# Substitutions in a minibinder against a putative pterin-4-alpha-carbinolamine dehydratase

Target, a putative bacterial pterin-4-alpha-carbinolamine dehydratase: MKLEEQTCSTNIGATPLSGRQVDGLLAQVTGWFLSGREIRREFRLKDFRQAMELVNAVASLADEQGHHPDVHISYNRVTLVLTTHAIEGLSMNDFILAARINLLPNIVMTGKAA

Starting binder, 74 residues: MKKLYIPFKAPKEYYKKLLEEFLEFLRENLPEKIKVEEPPDIEKLSAEEIKEYIYELANKFYPRGIPIEIILRD

Computed backbone of the complex, before any changes:
């Protein structure tokens, strides 16, 4: 089952995904990179309006999934940061949400890595 | 760089206090010639409208004075 077809769940394991699991999942979410206990994706939009349109789309998806990234906004630059604080590391929810985010029309049209 | 931590969801009073603190920060850290306007009637704004006002303030002053980063998080 593709990551983007899965749904974030409150039923996650007590321990973070292993480095081997992370490597395999990271290969499935283009543009996301590992940084410590987080995965990140950076965007540079045309202007602030385009940045906020992306942020709002991500927020709506995160609400639907019950899992939220940290969203860093500096004018036209947006960084999405996914981690699972309860286990101090990465869970399947982080990768499910990353995959779903990658399919947003805003990102498909403008999906530039920073 | 000023970082504003904004929760995805919080009571309206949280966002009112955050806006008040951000306005104070802007007045202390921008040149005196730069005017910082308060919202005309904050009591009538929704929580989302107050958040949008904070975003617009950050956008307005990002290129003119102090780099501002908004961090939206749980």
């Amino acid at each position: 089952m593709k990551l983007e077809e899965q749904t974030c769940s409150t039923n996650i394991g007590a321990t973070p995904l292993s480095g081997r699991q992370v490597d395999g999942l990271l290969a499935q979410v283009t543009g996301w990179f590992l940084s410590g206990r987080e995965i990140r994706r950076e965007f540079r939009l045309k202007d602030f309006r385009q940045a906020m349109e992306l942020v709002n789309a991500v927020a709506s998806l995160a609400d639907e999934q019950g899992h939220h990234p940290d969203v860093h906004i500096s004018y036209n630059r947006v960084t999405l940061v996914l981690t699972t604080h309860a286990i101090e590391g990465l869970s399947m929810n982080d990768f499910i949400l990353a995959a779903r985010i990658n399919l947003l029309p805003n990102i498909v049209m403008t999906g530039k890595a920073a | 760089m000023k970082k504003l931590y904004i929760p995805f969801k919080a009571p309206k009073e949280y966002y009112k206090k955050l806006l008040e603190e951000f306005l104070e920060f802007l007045r202390e850290n921008l040149p005196e010639k730069i005017k910082v306007e308060e919202p005309p009637d904050i009591e009538k704004l929704s929580a989302e409208e107050i958040k949008e006002y904070i975003y617009e303030l950050a956008n307005k002053f990002y290129p003119r004075g102090i780099p501002i980063e908004i961090i939206l998080r749980d």

The site combines a target strand, Asp70 to Ser74, with flanking loop residues and a helical surface bearing Phe48, Met52, Val55 and Ala59. The binder's second strand pairs with the target strand through backbone hydrogen bonds, from binder Ile70 to target Ile73 and from binder Leu72 to target Val71. The binder's second helix rests against target Phe48, Met52 and Tyr75, while its loop residue Phe8 meets target Ala59, His68 and Pro69.

All structures and outcomes here are computed predictions, plausible but untested by experiment. Each variant is made from and compared with the parent, the best design up to that point.

## Variant 1: Glu69→Gln

With Glu69→Gln in the binder's second strand, the variant scores about level with the parent. Glutamate donates no hydrogen bonds but forms one with target His72, whereas glutamine only grazes target His72, Ile73 and Ser74. That particular bond therefore seems dispensable. The starting design remains the parent.

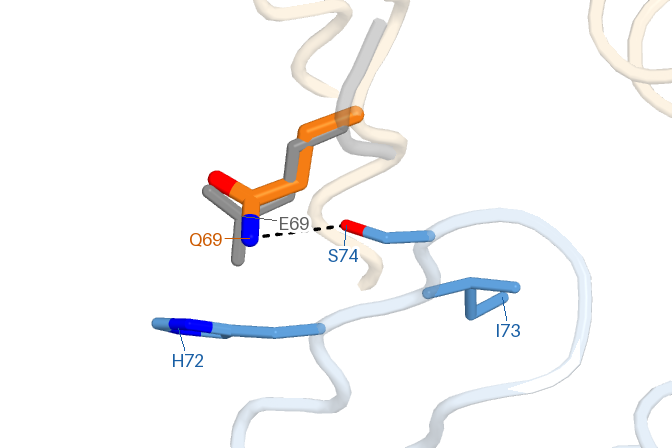
Glu69→Gln, with the old side chain in gray, the new one in orange, and target His72, Ile73 and Ser74 in blue. Only one of the repeated predictions is pictured each time, with dashes for its possible hydrogen bonds; the text counts only contacts that most of the models share.

## Variant 2: Asp74→Ser

Asp74→Ser, at the binder's C-terminus, makes a far poorer predicted binder. Aspartate lies against target His68 and hydrogen-bonds to it, but the serine variant cannot be placed reliably on the target. A shorter, uncharged side chain may be unable to secure this end of the binder. Asp74 stays.

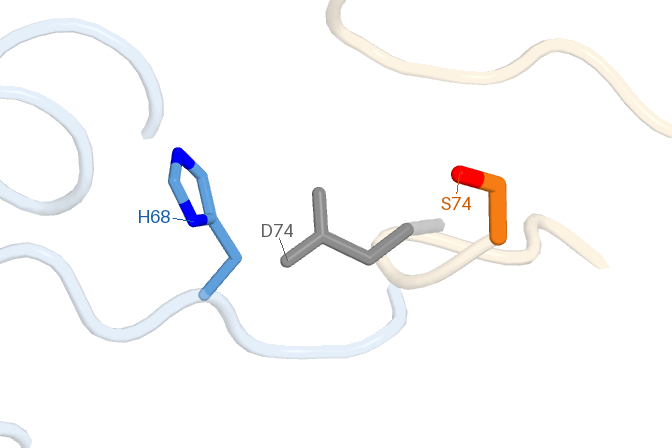
Asp74→Ser beside target His68, with the variant superimposed on the parent's pose.

## Variant 3: Asn59→Phe and Leu72→Tyr

Combining Asn59→Phe in the second helix with Leu72→Tyr in the second strand gives a variant predicted to bind much worse. In the parent, Asn59 contacts target Phe48 and Leu72 pairs with the backbone of target Val71. The variant has no dependable binding arrangement. Either ring could be too bulky, and both substitutions are dropped.

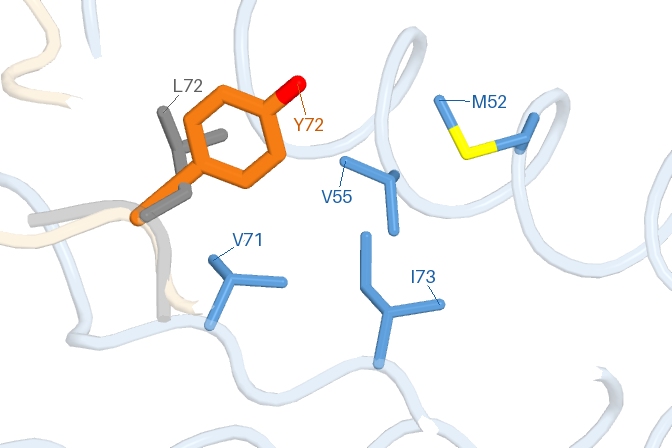
Leu72→Tyr among target Met52, Val55, Val71 and Ile73.

## Variant 4: Glu56→Val and Arg73→Leu

The variant carrying Glu56→Val and Arg73→Leu scores far below the parent and is discarded. Originally, helix residue Glu56 brushes target Phe48 and strand residue Arg73 lies against target Asp70; the new contacts are too uncertain to read. Losing a positive charge beside the aspartate could hurt, as could valine's low helix propensity.

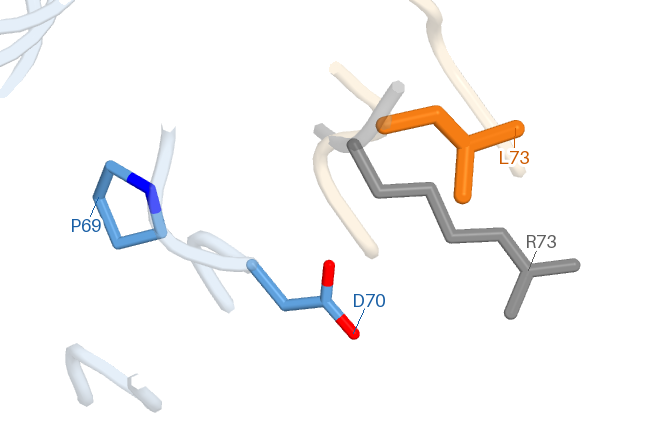
Arg73→Leu overlaid on the parent's pose, near target Pro69 and Asp70.

## Variant 5: Asn59→Gly and Leu72→Ile

Together, Asn59→Gly and Leu72→Ile make a far better predicted binder. Where asparagine pressed against target Phe48, glycine only skims that ring and target Tyr75. Ile72 keeps the backbone hydrogen bond to target Val71 and adds packing against the same residue. Elsewhere, binder Pro63 gains contact with target Tyr75, and binder Ile70 with target Phe48.

Removing the helix side chain may let the binder settle closer, while β-branched isoleucine generally suits a strand. This variant alone cannot divide the credit. It becomes the parent, carrying both substitutions forward.

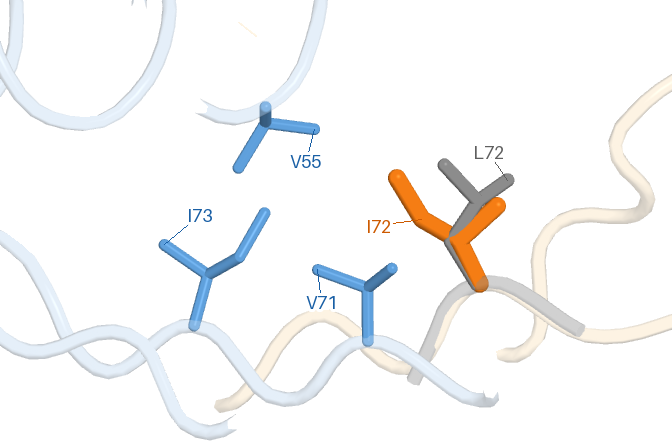
Leu72→Ile with target Val55, Val71 and Ile73.

## Variant 6: Phe8→Trp

With Phe8→Trp in the binder's loop, the design is predicted to bind better. Tryptophan retains phenylalanine's contacts with target Ala59, His68 and Pro69, extends to target Val71, and hydrogen-bonds to the backbone of Pro69. The larger ring and its NH donor, which phenylalanine lacks, probably account for the gain. The parent now carries Trp8, Gly59 and Ile72.

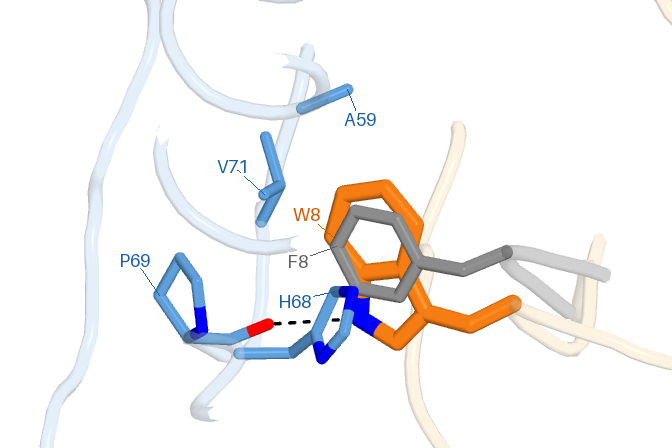
Phe8→Trp with target Ala59, His68, Pro69 and Val71.

## Variant 7: Ile68→Thr

Ile68→Thr, in the second strand, scores below the parent and is not kept. Isoleucine lightly touches target Ile73, Ser74 and Tyr75; threonine grazes only Ser74. Binder Pro63 leaves target Tyr75, while binder Tyr62 gains contact with target Phe48 and a hydrogen bond to the target Ile73 backbone. These mixed changes give no clear explanation, though a larger hydrophobic residue may support the strand better.

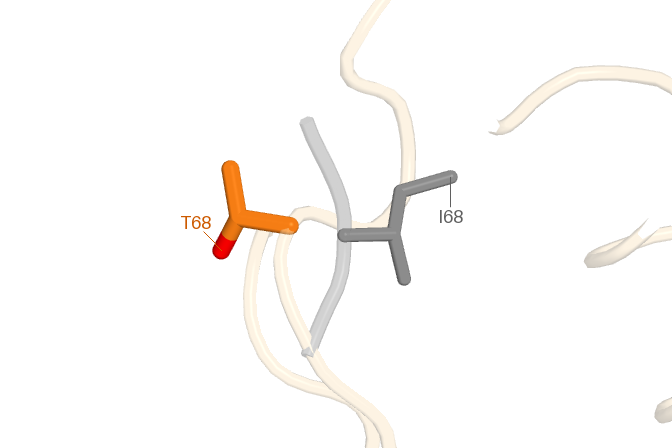
Ile68→Thr, with no target residue near enough to be drawn.

## Variant 8: Gly59→Asn

The reversion Gly59→Asn yields a much poorer predicted binder. Asparagine again sits against target Phe48, and binder Tyr62 loses contact with target Ser74. Because position 59 changes alone, this shows that glycine matters greatly in the parent, plausibly because a side chain here props the helix away from the target. Gly59 is retained.

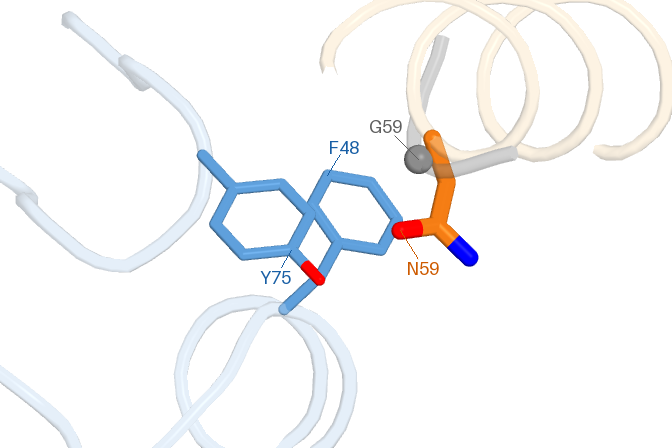
Gly59→Asn beside target Phe48 and Tyr75.

## Variant 9: Tyr55→Phe and Glu69→Met

The design with Tyr55→Phe and Glu69→Met is predicted to bind worse, and the parent stands. Either ring at helix position 55 contacts target Met52. Methionine exchanges glutamate's hydrogen bond to target His72 for packing against His72 and Ser74. Binder Tyr62 also reaches target Phe48, while Pro63 parts from target Tyr75. The polar strand face may suit methionine poorly, but the missing tyrosine hydroxyl could also contribute.

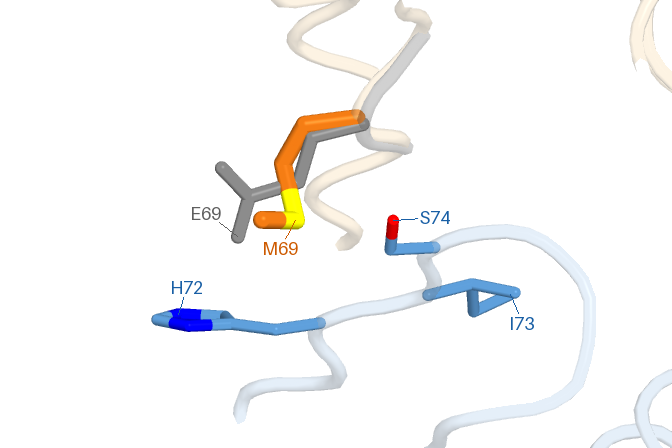
Glu69→Met across from target His72, Ile73 and Ser74.

## Variant 10: Gly59→Ala and Glu69→Asp

Pairing Gly59→Ala with Glu69→Asp gives a variant that scores far below the parent. Alanine's methyl group meets target Phe48, and the shorter acid hydrogen-bonds to target Ser74 instead of His72. Binder Tyr62 shifts from target Ser74 to Phe48 and bonds to the backbone of target Tyr75, which loses its contact with binder Pro63. Given variant 8, even a methyl may be too much at position 59, although aspartate's share is unknown. Neither is kept.

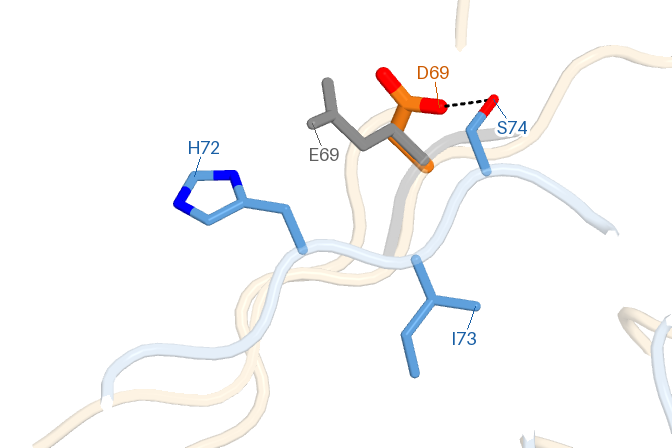
Glu69→Asp with target His72, Ile73 and Ser74.

## Variant 11: Ile68→Thr and Ile72→Phe

The strand substitutions Ile68→Thr and Ile72→Phe produce a far poorer predicted binder and are set aside. No trustworthy complex emerges, so the fate of Ile68's light contacts and Ile72's hold on target Val71 is unknown. Threonine is already unfavorable alone, and a ring at position 72 may add crowding.

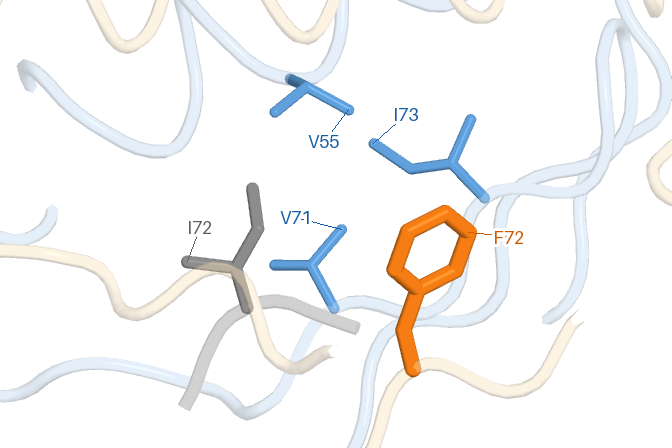
Ile72→Phe superimposed on the parent's pose, with target Val55, Val71 and Ile73.

## Variant 12: Tyr62→Asp

After Tyr62→Asp in the second helix, the binder is predicted to bind worse. Tyrosine rests on target Ser74 and Tyr75, whereas aspartate reaches only Tyr75. A short, charged side chain probably covers this surface less well and is costlier to shield from water. Tyr62 stays.

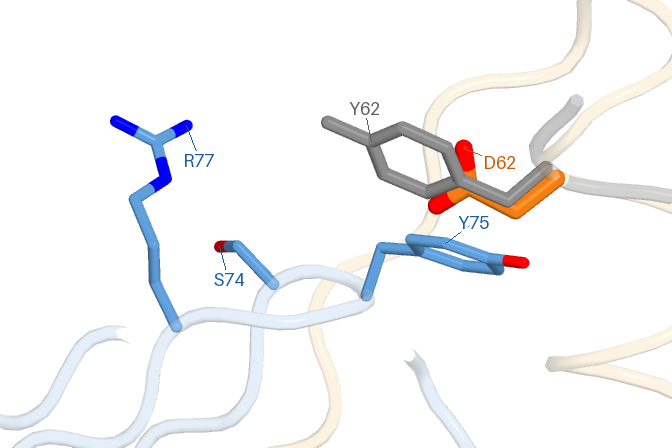
Tyr62→Asp near target Ser74, Tyr75 and Arg77.

## Variant 13: Tyr62→Asn and Ile72→Phe

With Tyr62→Asn and Ile72→Phe, the variant scores far below the parent. Asn62 retains only a glancing contact with target Tyr75. Phe72 keeps the backbone bond to target Val71, but its packing moves to target Met52, Val55 and Ile73, and binder Trp8 stops packing against target Pro69. The ring touches more of the target yet may disturb the neighboring fit; losing the tyrosine probably costs something too. The parent is unchanged.

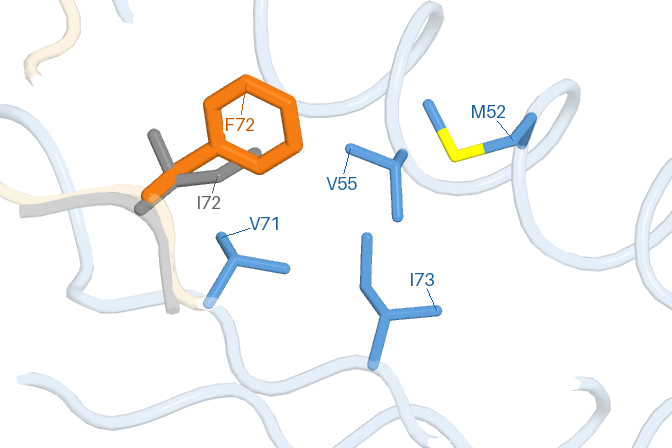
Ile72→Phe among target Met52, Val55, Val71 and Ile73.

## Variant 14: Trp8→Met and Ile72→Tyr

Trp8→Met combined with Ile72→Tyr is a much poorer predicted binder and is not carried forward. Both original residues pack against target Val71, but the variant's placement is too doubtful to assign contacts. Methionine's side chain cannot reproduce tryptophan's hydrogen bond to target Pro69, and tyrosine may be too large for the space isoleucine fills.

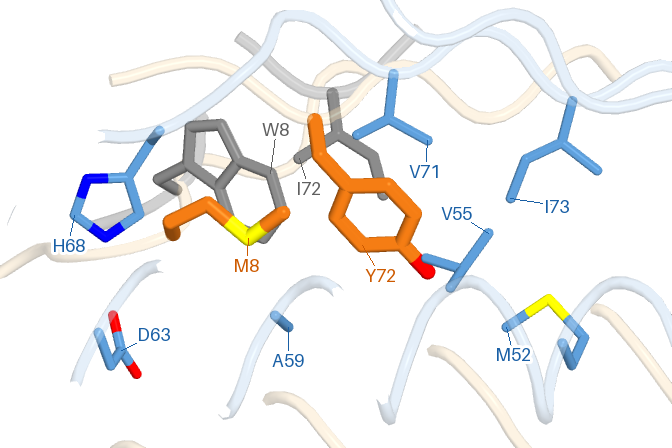
Ile72→Tyr and Trp8→Met with target Met52, Val55, Ala59, Asp63, His68, Val71 and Ile73.

## Variant 15: Ile72→Tyr and Arg73→Phe

The adjacent substitutions Ile72→Tyr and Arg73→Phe leave the design predicted to bind far worse. Tyr72 preserves the backbone bond and contacts target Val55, Val71 and Ile73, while Phe73 scarcely reaches target Asp70, arginine's former partner. Packing is also lost between binder Trp8 and target Pro69, and between binder Tyr62 and target Ser74. Both added bulk and lost charge complementarity are plausible causes. Neither substitution is retained.

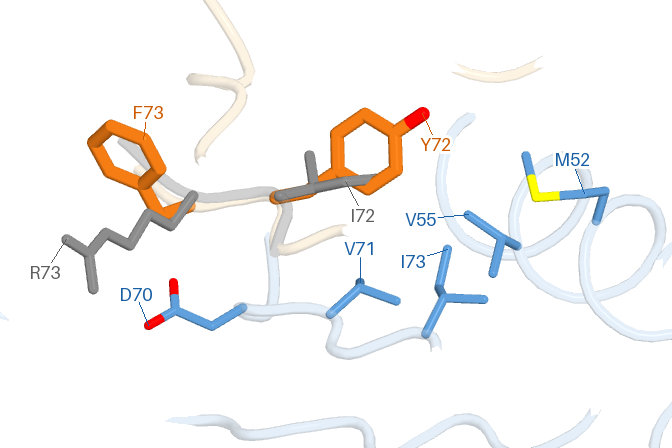
Ile72→Tyr and Arg73→Phe with target Met52, Val55, Asp70, Val71 and Ile73.

## Variant 16: Gly59→Tyr and Ile68→Gln

A variant with Gly59→Tyr and Ile68→Gln scores far below the parent and is dropped. Both original residues touch the target only lightly, and their replacements give no reliable complex. Tyrosine probably lacks room beside target Phe48, consistent with the other side chains tried at position 59, though polar Gln68 may share the blame.

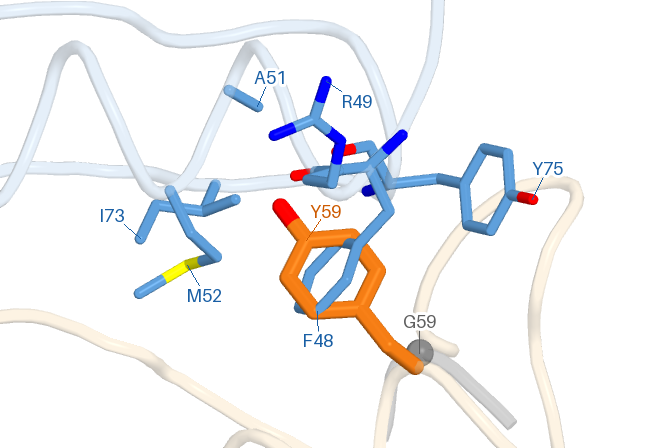
Gly59→Tyr overlaid on the parent's pose, with target Phe48, Arg49, Ala51, Met52, Ile73 and Tyr75.

## Variant 17: Tyr62→Phe

Tyr62→Phe, which removes only a hydroxyl, makes a far poorer predicted binder. The ring keeps target Tyr75 but trades target Ser74 for Phe48, and binder Pro63 loses Tyr75. The hydroxyl may help orient the ring, although the contacts do not explain why phenylalanine fares worse than aspartate. Tyr62 remains.

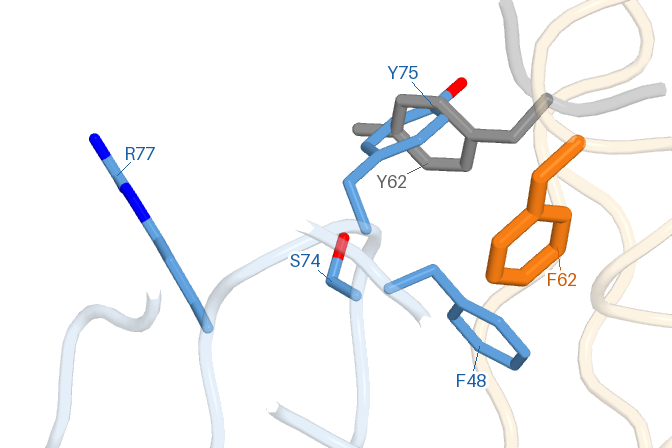
Tyr62→Phe with target Phe48, Ser74, Tyr75 and Arg77.

## Variant 18: Pro63→Phe and Ile70→Leu

With Pro63→Phe in the loop after the second helix and Ile70→Leu in the strand, the variant is predicted to bind worse. Position 63 still contacts target Tyr75. Leu70 preserves packing against target Phe48 and Ile73, along with the backbone bond, and binder Tyr62 gains a hydrogen bond to target Ser74. Contacts do not account for the decline; proline's rigidity or isoleucine's strand preference might. The parent stands.

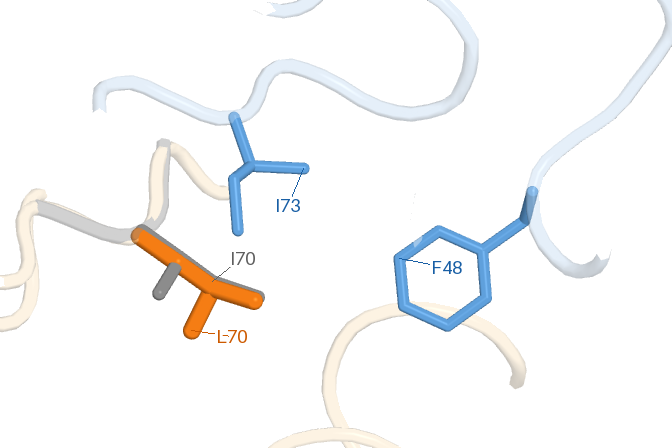
Ile70→Leu beside target Phe48 and Ile73.

## Variant 19: Ile68→Leu and Glu69→Gln

Ile68→Leu with Glu69→Gln scores about the same as the parent, which is kept. Leucine still brushes target Ile73 and Ser74, and glutamine again gives up the bond to target His72. Binder Ala58 and Tyr62 gain contact with target Phe48, Tyr62 bonds to the target Ile73 backbone, and binder Pro63 leaves target Tyr75. Similar shifts accompany Ile68→Thr, suggesting that the penalty there comes from threonine itself more than from this rearrangement.

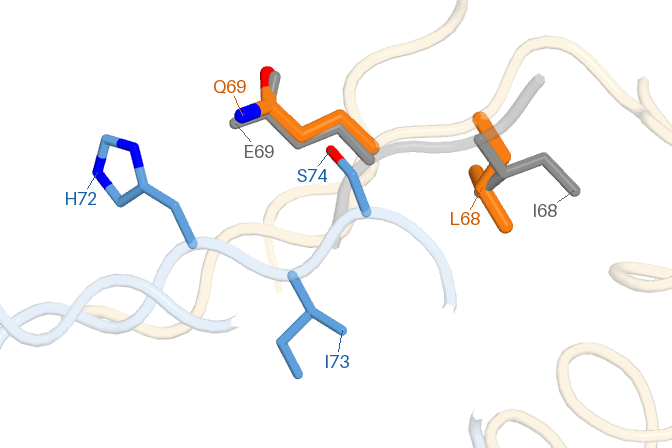
Glu69→Gln and Ile68→Leu with target His72, Ile73 and Ser74.

## The final design

The best design is variant 6, which carries Phe8→Trp, Asn59→Gly and Leu72→Ile. It is a far better predicted binder than the start, and its interface is modelled with confidence.

Final sequence: MKKLYIPWKAPKEYYKKLLEEFLEFLRENLPEKIKVEEPPDIEKLSAEEIKEYIYELAGKFYPRGIPIEIIIRD

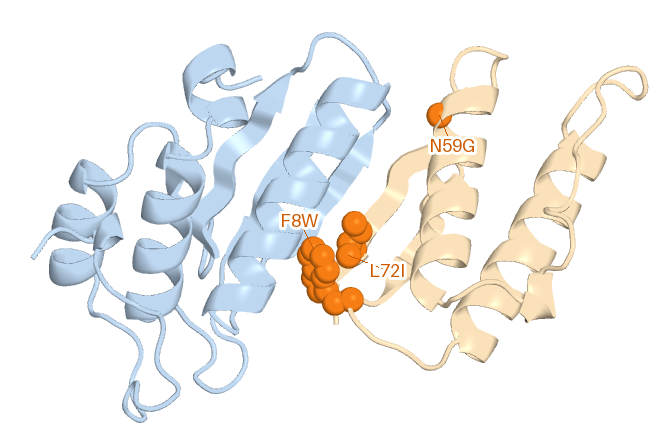
The whole final complex, with the target in pale blue, the binder in pale orange, and side chains that differ from the start as orange spheres.

## What this target wants from a binder

The predictions favor a strand that pairs with target Val71 and Ile73 through binder positions 72 and 70, with isoleucine at both, although neither choice is tested alone. On the strand's other face, binder Ile71 meets target His72 and Arg73 lies against target Asp70. Position 69 accepts glutamate or glutamine, and position 68 appears to prefer isoleucine or leucine to a polar residue.

Around that strand, the clearest predicted preferences are for tryptophan at binder position 8, offering a broad ring and a hydrogen bond to target Pro69; glycine at 59, apparently leaving room for target Phe48; and tyrosine at 62, covering target Ser74 and Tyr75. Binder Tyr55 and Pro63 add packing against target Met52 and Tyr75, respectively. Binder Asp74 is worth keeping because serine is very costly in the starting design, even though Asp74 is not among the final interface contacts.

The predictions argue against adding a side chain at position 59 or replacing Tyr62. Every variant with an aromatic residue at 72 or a hydrophobic replacement for Arg73 also scores far below its parent, though each carries a second substitution. On this surface, extra contact from one side chain seems to help only when the rest of the binder can stay well seated.